A binder for this site on the YbjN domain-containing protein from Pseudomonadota faced a mixed chemical problem. It had to cover aromatic and aliphatic side chains spread over a helix and nearby strands, while accommodating the polar and charged groups around them. The binder was a nanobody, and each mutant was made from the working design, the best one up to that point, and compared with it. All structures and binding changes came from computational prediction, with nothing measured at the bench.

Target sequence: MDSSDFIQVSDLRSLDKAIRKLGIEAIEGVENGVPVLTVTIGRTLFMATIHNQCLKLMYRLRESDQPGGVDFSNKWNMYNFMGTLIPFTDGYAMKHETLVSNGIVAGNLKDTLTCFAQSISKFQNEWFTLTT

Starting nanobody: DVQLVESGGGLVQPGGSLRLSCAASGDLSGLFGMGWYRQAPGKQRELVATINTNGIIKYADSVKGRFTISRDNAKNTVYLQMNSLRPEDTAVYYCNALLIPGLGDVYHYWGQGTLVTVSS

The two are predicted to dock like this:
């Protein structure tokens, strides 16, 4: 797959094919009864799906009795463009969503996935210094 | 399953030194950090020092400058060099391993503890 190729990613099957052609590991999984892809880049795992003509990337960090910090999340969102951080009562979620209703350039798909993985790694390190 | 084995505890005089070791074994998929906590009788367990797989280190304020954490990545072993020991450092020291093995669930594993007693 050439990085300049324009590709259609309209459903989970076409997304899976595109990710595999980019040389990225993806395995079918289920989240709350909904089929998703579990994507692996380096040492990070996250979920990817197509919903409402959007590519949706999702990561969740859970730790019992450790609510996510609102101030930390606001600061994160101010300075980071790949991955919106959302605090919950048991940790954080990170998400990134982009419209793919008219397709996507293959290189941009790869960069989106790679940058989201990099954001997860950055977040894990900052979370470690904050909560330990 | 993860197993943690601490060693190096004992009795030492104030001002003395000890070196604690902790070896991790088992399914270390998702190992993200290791460290040391301590618990004195009647007190809550508190952080002493942690180090993650990217080399980020954190110390409790009470031990900064006296204790040094280090890691042998090849052996999945962490060490705590404790210098200038004080009676208030007396506690059971526990090794901790922090794992994020899947889609972000955080797991902590604990060793059995090693007693450090600082008294004359």
């Amino acid at each position: 797959m050439d990085s300049s190729d324009f590709i259609q990613v309209s459903d989970l099957r076409s997304l899976d094919k595109a990710i595999r052609k980019l040389g990225i590991e993806a395995i079918e999984g289920v989240e709350n009864g909904v089929p998703v892809l579990t994507v692996t880049i380096g040492r990070t795992l996250f979920m990817a799906t197509i919903h409402n003509q959007c590519l949706k990337l999702m990561y969740r960090l859970r730790e019992s009795d450790q609510p996510g910090g609102v101030d930390f999340s606001n600061k994160w969102n101010m300075y980071n463009f790949m991955g919106t951080l959302i605090p919950f009562t048991d940790g954080y979620a990170m998400k990134h969503e982009t419209l793919v209703s008219n397709g996507i350039v293959a290189g941009n798909l790869k960069d989106t996935l790679t940058c989201f993985a990099q954001s997860i790694s950055k977040f894990q390190n900052e979370w470690f210094t904050l909560t330990t | 399953d993860v197993q943690l084995v601490e060693s190096g505890g004992g009795l030492v005089q104030p001002g003395g030194s000890l070196r604690l070791s902790c070896a991790a074994s088992g399914d270390l998929s998702g190992l993200f950090g290791m460290g040391w906590y301590r618990q004195a009788p009647g007190k809550q367990r508190e952080l002493v020092a942690t180090i993650n797989t990217n080399g980020i280190i954190k110390y409790a304020d009470s031990v900064k400058g006296r204790f040094t954490i280090s890691r042998d990545n090849a052996k999945n072993t962490v060490y705590l060099q404790m210098n200038s020991l004080r009676p208030e450092d007396t506690a059971v020291y526990y090794c901790n391993a922090l794992l994020i093995p899947g889609l972000g669930d955080v797991y902590h594993y604990w060793g059995q503890g090693t007693l450090v007693t600082v008294s004359s």

Residues are numbered sequentially along each chain, without an antibody numbering scheme. In the starting model, CDR1, CDR2 and part of CDR3 gathered around the target's helical residues Q124, N125, W127 and F128. The rest of the CDR3 contacts reached the target's strand residues L45 to M47, L61 and R62, and the adjoining loop.

D105R, in CDR3, was predicted to be helpful. The binder's aspartate had formed a salt bridge with target R62, and the arginine instead put a positive charge close to that residue. These contacts did not explain the gain, although the acidic target residues E63 and D65 just along the chain may have made a cation welcome. The mutation entered the working design.

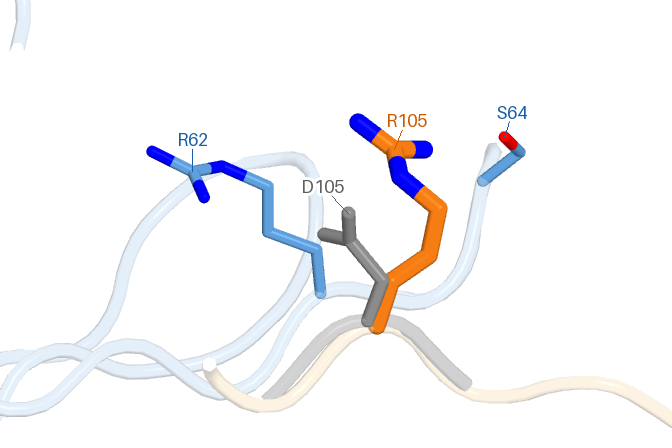
D105R near target R62 and S64, with the old side chain in gray, the new one in orange and target residues in blue. Here and below, any dashes link polar atoms that lie close in one sampled model; the text goes by what most predictions agree on, which may be fewer bonds.

L103S+G104R, also in CDR3, was disfavored by the calculation. The binder's L103 had rested against target L45, F46 and M47, whereas the serine made a backbone hydrogen bond to target Y59. R104 kept the glycine's main-chain hydrogen bond with target R62, and added a salt bridge to target E31 and contact with M47. Elsewhere, binder H108 lost its hydrogen bond to target E63. The new polar contacts may not have repaid the loss of leucine from a hydrophobic patch, but the two mutations were not separated, and neither was kept.

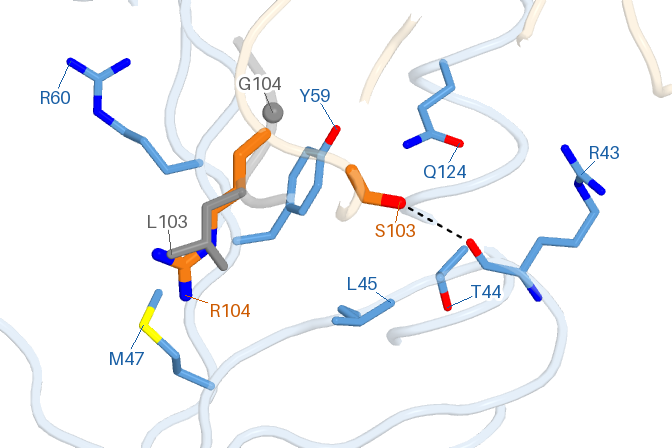
L103S+G104R, with the old binder laid onto the new pose, among target residues including L45, M47, Y59 and R60.

The calculation favored G102F in CDR3. The glycine had only grazed target L45, while the phenylalanine lay against T38, L45 and F46, and binder I100 gained contact with target L61. In exchange, binder L103 left L45, and the hydrogen bonds from binder G104 to target R62 and from binder H108 to target E63 disappeared. Covering the largely nonpolar strand surface with an aromatic ring was apparently worth more than those bonds. F102 joined R105 in the working design.

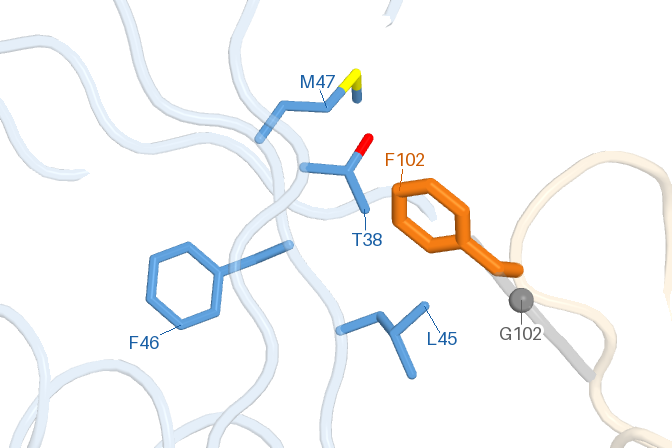
G102F beside target T38, L45, F46 and M47.

F32L, in CDR1, was predicted to be very harmful. The binder's phenylalanine had sat against Q124 and F128 on the target helix, and with leucine the nanobody could no longer be placed reliably. Leucine is hydrophobic too, so the size and flat face of the ring probably mattered. F32 stayed.

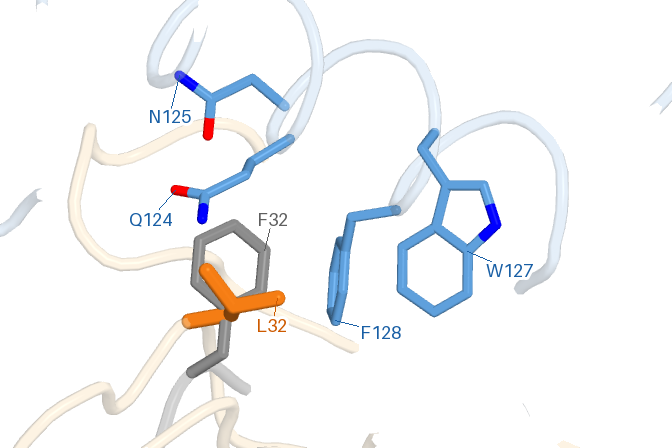
F32L with target Q124, N125, W127 and F128.

L31I+N52G, spanning CDR1 and CDR2, was strongly disfavored and was dropped. The binder's L31 had made a backbone hydrogen bond to target R43, but isoleucine had no lasting contact. N52 had hydrogen-bonded to target N125 and leaned on F128, whereas glycine only brushed F128. Binder I56 also lost F128, and new contacts from binder F32 to target N125 and from binder R105 to target S64 did not make up for it. A looser hold on the helix was a plausible cause, though this mutant alone could not apportion the blame.

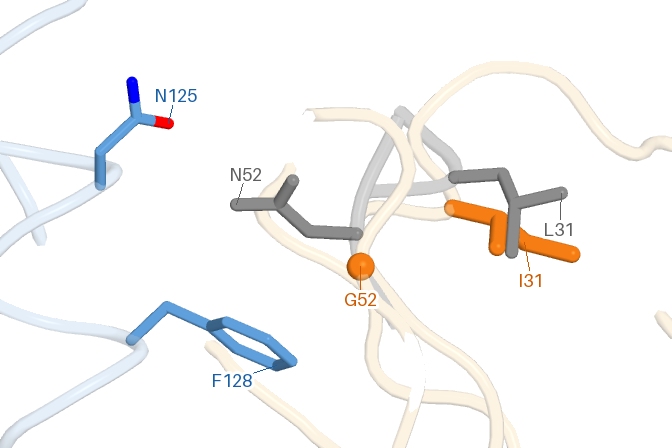
L31I+N52G, shown with target N125 and F128.

The calculation strongly disfavored F32A+V106D, in CDR1 and CDR3. Alanine removed the ring that had met target Q124 and F128. Aspartate replaced a valine that had nestled against target L61 and W127 while its backbone hydrogen-bonded to that of R62. No dependable binding arrangement emerged, and with two nonpolar contacts altered at once, the share of each was unclear. The working design was unchanged.

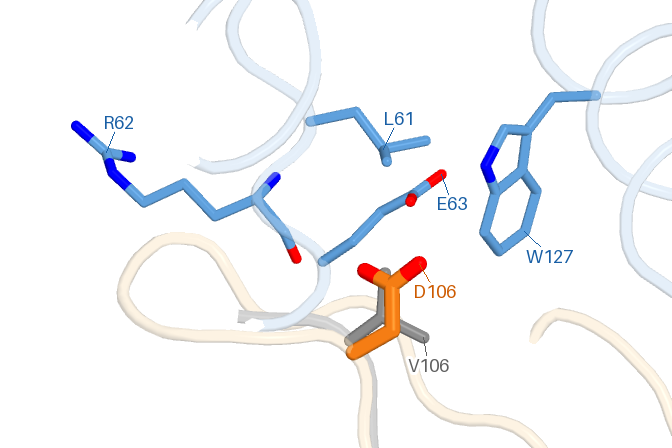
V106D in the double mutant, laid onto the earlier design's pose, with target L61, R62, E63 and W127.

For G104W in CDR3, the predicted effect was severely harmful. The glycine had made only marginal contact with target R62, yet tryptophan left the complex without a well-defined pose. Lost contacts could hardly account for this, so the loop may have needed the small size or backbone freedom of glycine, which was retained.

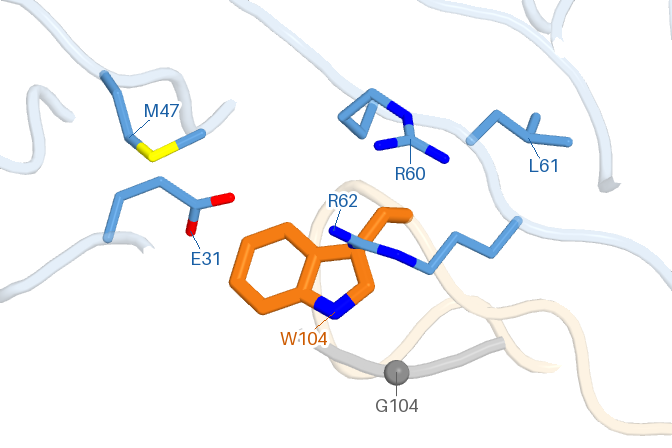
G104W laid onto the earlier design's pose, near target E31, M47, R60, L61 and R62.

V106D on its own was heavily disfavored and was discarded. Again the model found no reliable placement, showing that this mutation was damaging even with binder F32 intact. A carboxylate in the valine's place would have to shed water against target L61 and W127, a likely penalty that could also have disturbed the main-chain bond to R62.

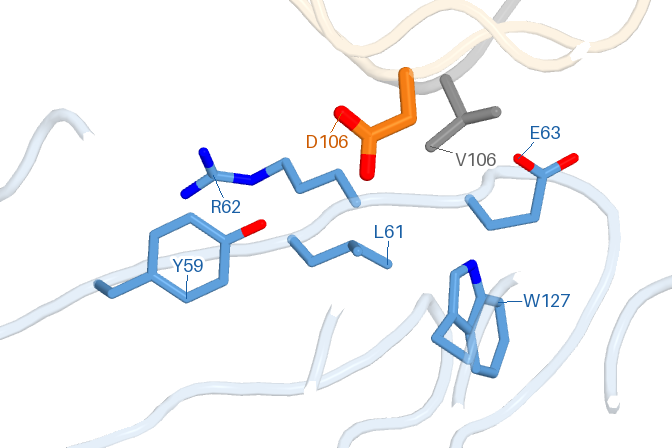
V106D with target Y59, L61, R62, E63 and W127.

N52H, in CDR2, was predicted to do great harm. The asparagine's hydrogen bond to target N125 and its contact with F128 gave way to an uncertain pose. Histidine can form hydrogen bonds too, but its larger ring presumably could not reproduce the amide's fit. N52 remained.

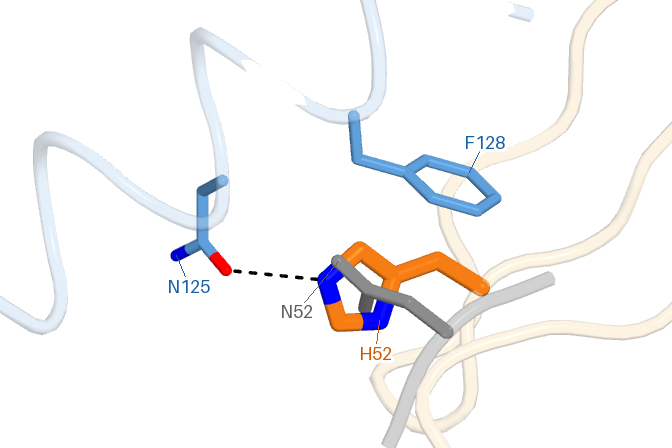
N52H next to target N125 and F128.

The CDR3 pair I100Y+L103N was strongly disfavored by the calculation. The binder's I100 had fitted against target L61 and W127, while L103 by then had no consistent target contact. The mutant could not be positioned with confidence and was set aside. A bulky tyrosine might have crowded the isoleucine's niche, but an effect of asparagine on the loop could not be excluded.

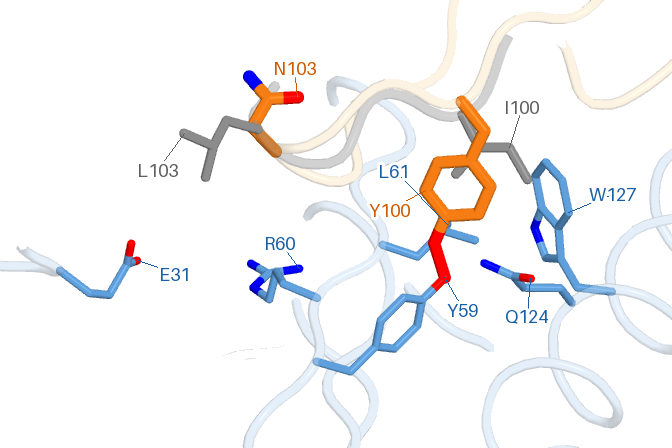
I100Y+L103N among target residues including Y59, L61, Q124 and W127.

K58R+L98Y, in CDR2 and CDR3, was predicted to be highly harmful. The lysine had hydrogen-bonded to the backbone of target T129 and T132 and lain along T132, whereas arginine bonded to and touched only T129. The leucine had contacted target W127 and F128, but tyrosine met F128 and T132, and binder I56 lost F128. The larger side chains seemed to upset the fit around the end of the helix, though neither could be singled out. Both were left behind.

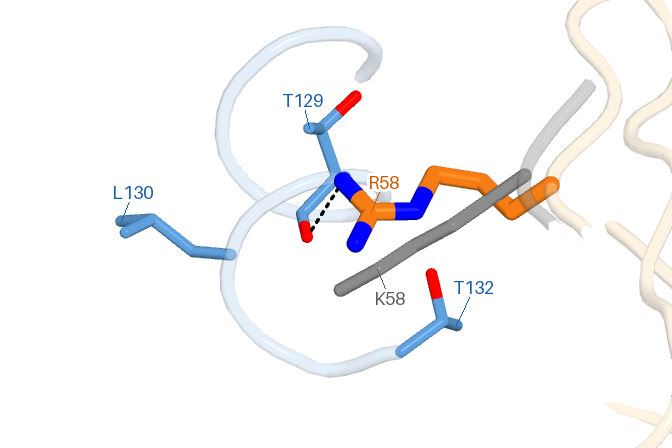
K58R in the double mutant, with target T129, L130 and T132.

Taken alone, N52G was sharply disfavored and was not kept. Without the side chain that had engaged target N125 and F128, the predicted pose became unreliable. This mutation could therefore have sufficed for the earlier result with L31I. Since both glycine and histidine fared badly, the position appeared to need asparagine's particular size and hydrogen-bonding geometry.

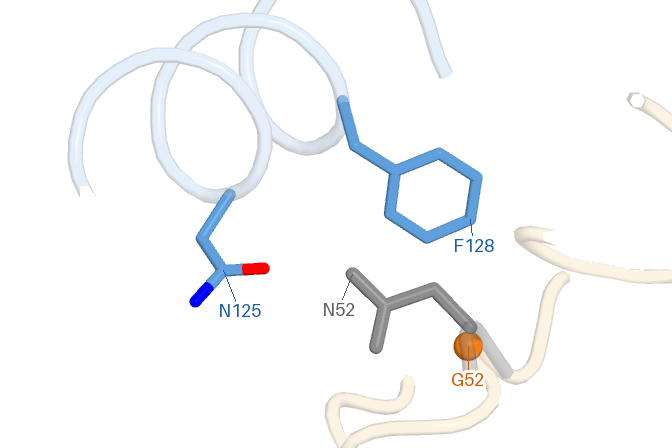
N52G beside target N125 and F128.

T53I+N54S, in CDR2, was predicted to be helpful. Isoleucine, like the threonine before it, only skimmed target R43. Serine preserved the hydrogen bond to target N125 while giving up the asparagine's packing against it. Farther away, binder R105 gained contact with target S64 and a salt bridge to D65. The benefit may have come from a small shift in how the whole nanobody sat, and could not be assigned to either mutation. Both were carried into the working design.

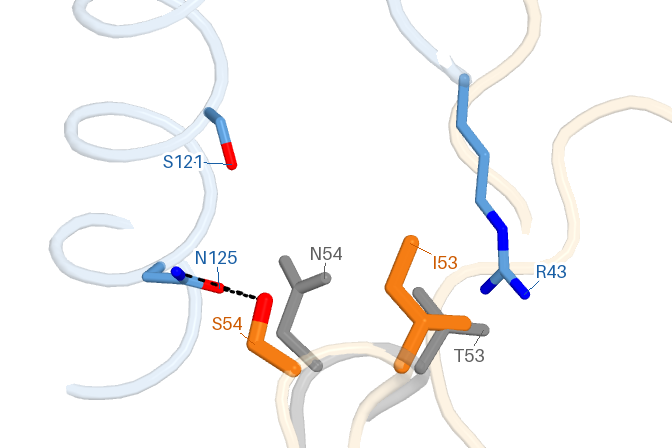
T53I+N54S with target R43, S121 and N125.

The calculation disfavored G104V in CDR3. Valine made no more than the glycine's glancing contact with target R62, and binder L103 regained contact with target M47, so the contacts offered no explanation. Every mutant with a side chain here had fared worse, consistent with a loop shape that preferred glycine. G104 was kept.

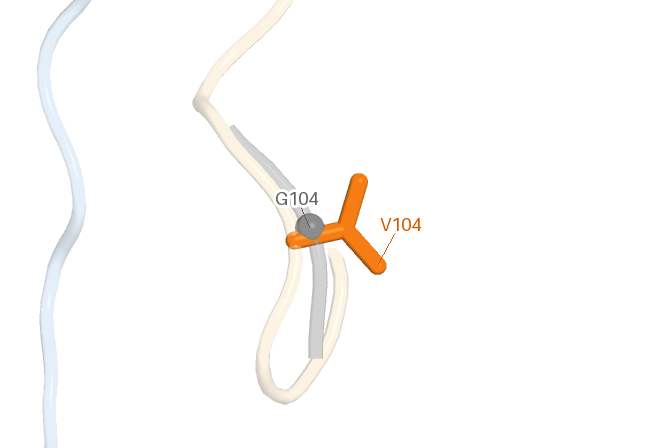
G104V, with no target residue close enough to be drawn.

K58L, in CDR2, was predicted to be very harmful and was not adopted. The lysine had run along target T132 and hydrogen-bonded to its backbone, and with leucine no trustworthy pose was found. Leucine's side chain cannot donate that bond. Together with the arginine-containing mutant, this suggested that a slender, flexible donor suited the position.

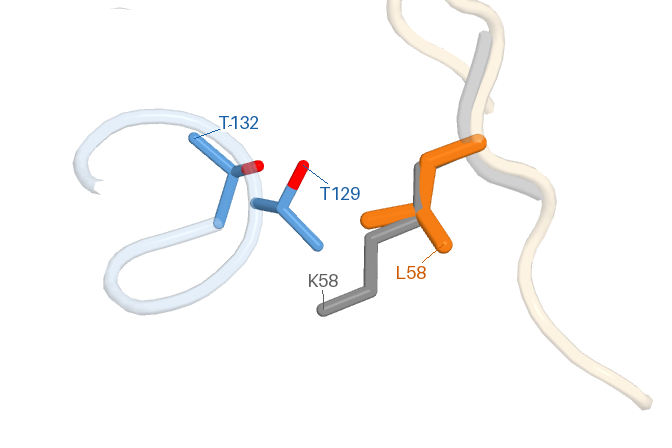
K58L laid onto the earlier design's pose, with target T129 and T132.

The best design overall carried T53I+N54S+G102F+D105R. The calculation favored it strongly over the starting nanobody and modelled its interface with confidence.

Final nanobody: DVQLVESGGGLVQPGGSLRLSCAASGDLSGLFGMGWYRQAPGKQRELVATINISGIIKYADSVKGRFTISRDNAKNTVYLQMNSLRPEDTAVYYCNALLIPFLGRVYHYWGQGTLVTVSS

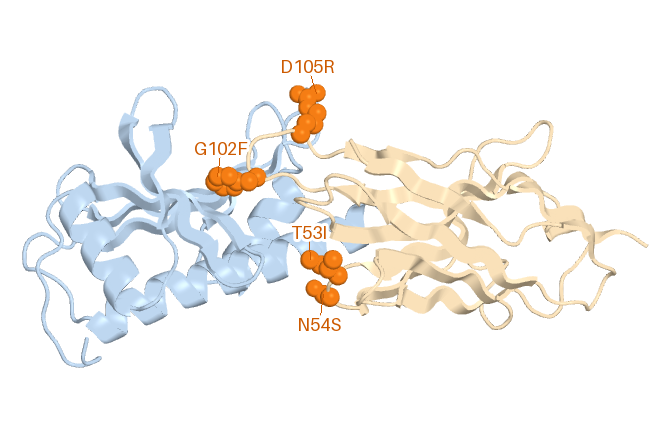
The final complex, with the target in pale blue, the binder in pale orange and side chains that differ from the start as orange spheres.

On the target helix, the predictions favored enclosing F128 with binder F32, T50, N52, I56 and L98, with an aromatic ring at 32 and asparagine at 52. Target N125 took hydrogen bonds from binder N52 and a small polar residue at 54, and the backbone of target T132 suited lysine at 58. In CDR3, the predictions favored compact hydrophobic residues at 100 and 106 against target L61 and W127, phenylalanine at 102 over target T38, L45, F46 and M47, and arginine at 105 within reach of target D65. They argued against shrinking F32, replacing N52, removing the hydrogen-bond donor at 58, putting an acid at 106 or adding a side chain at 104. Tyrosine at 98 or 100 also looked unpromising, although each appeared only alongside another mutation.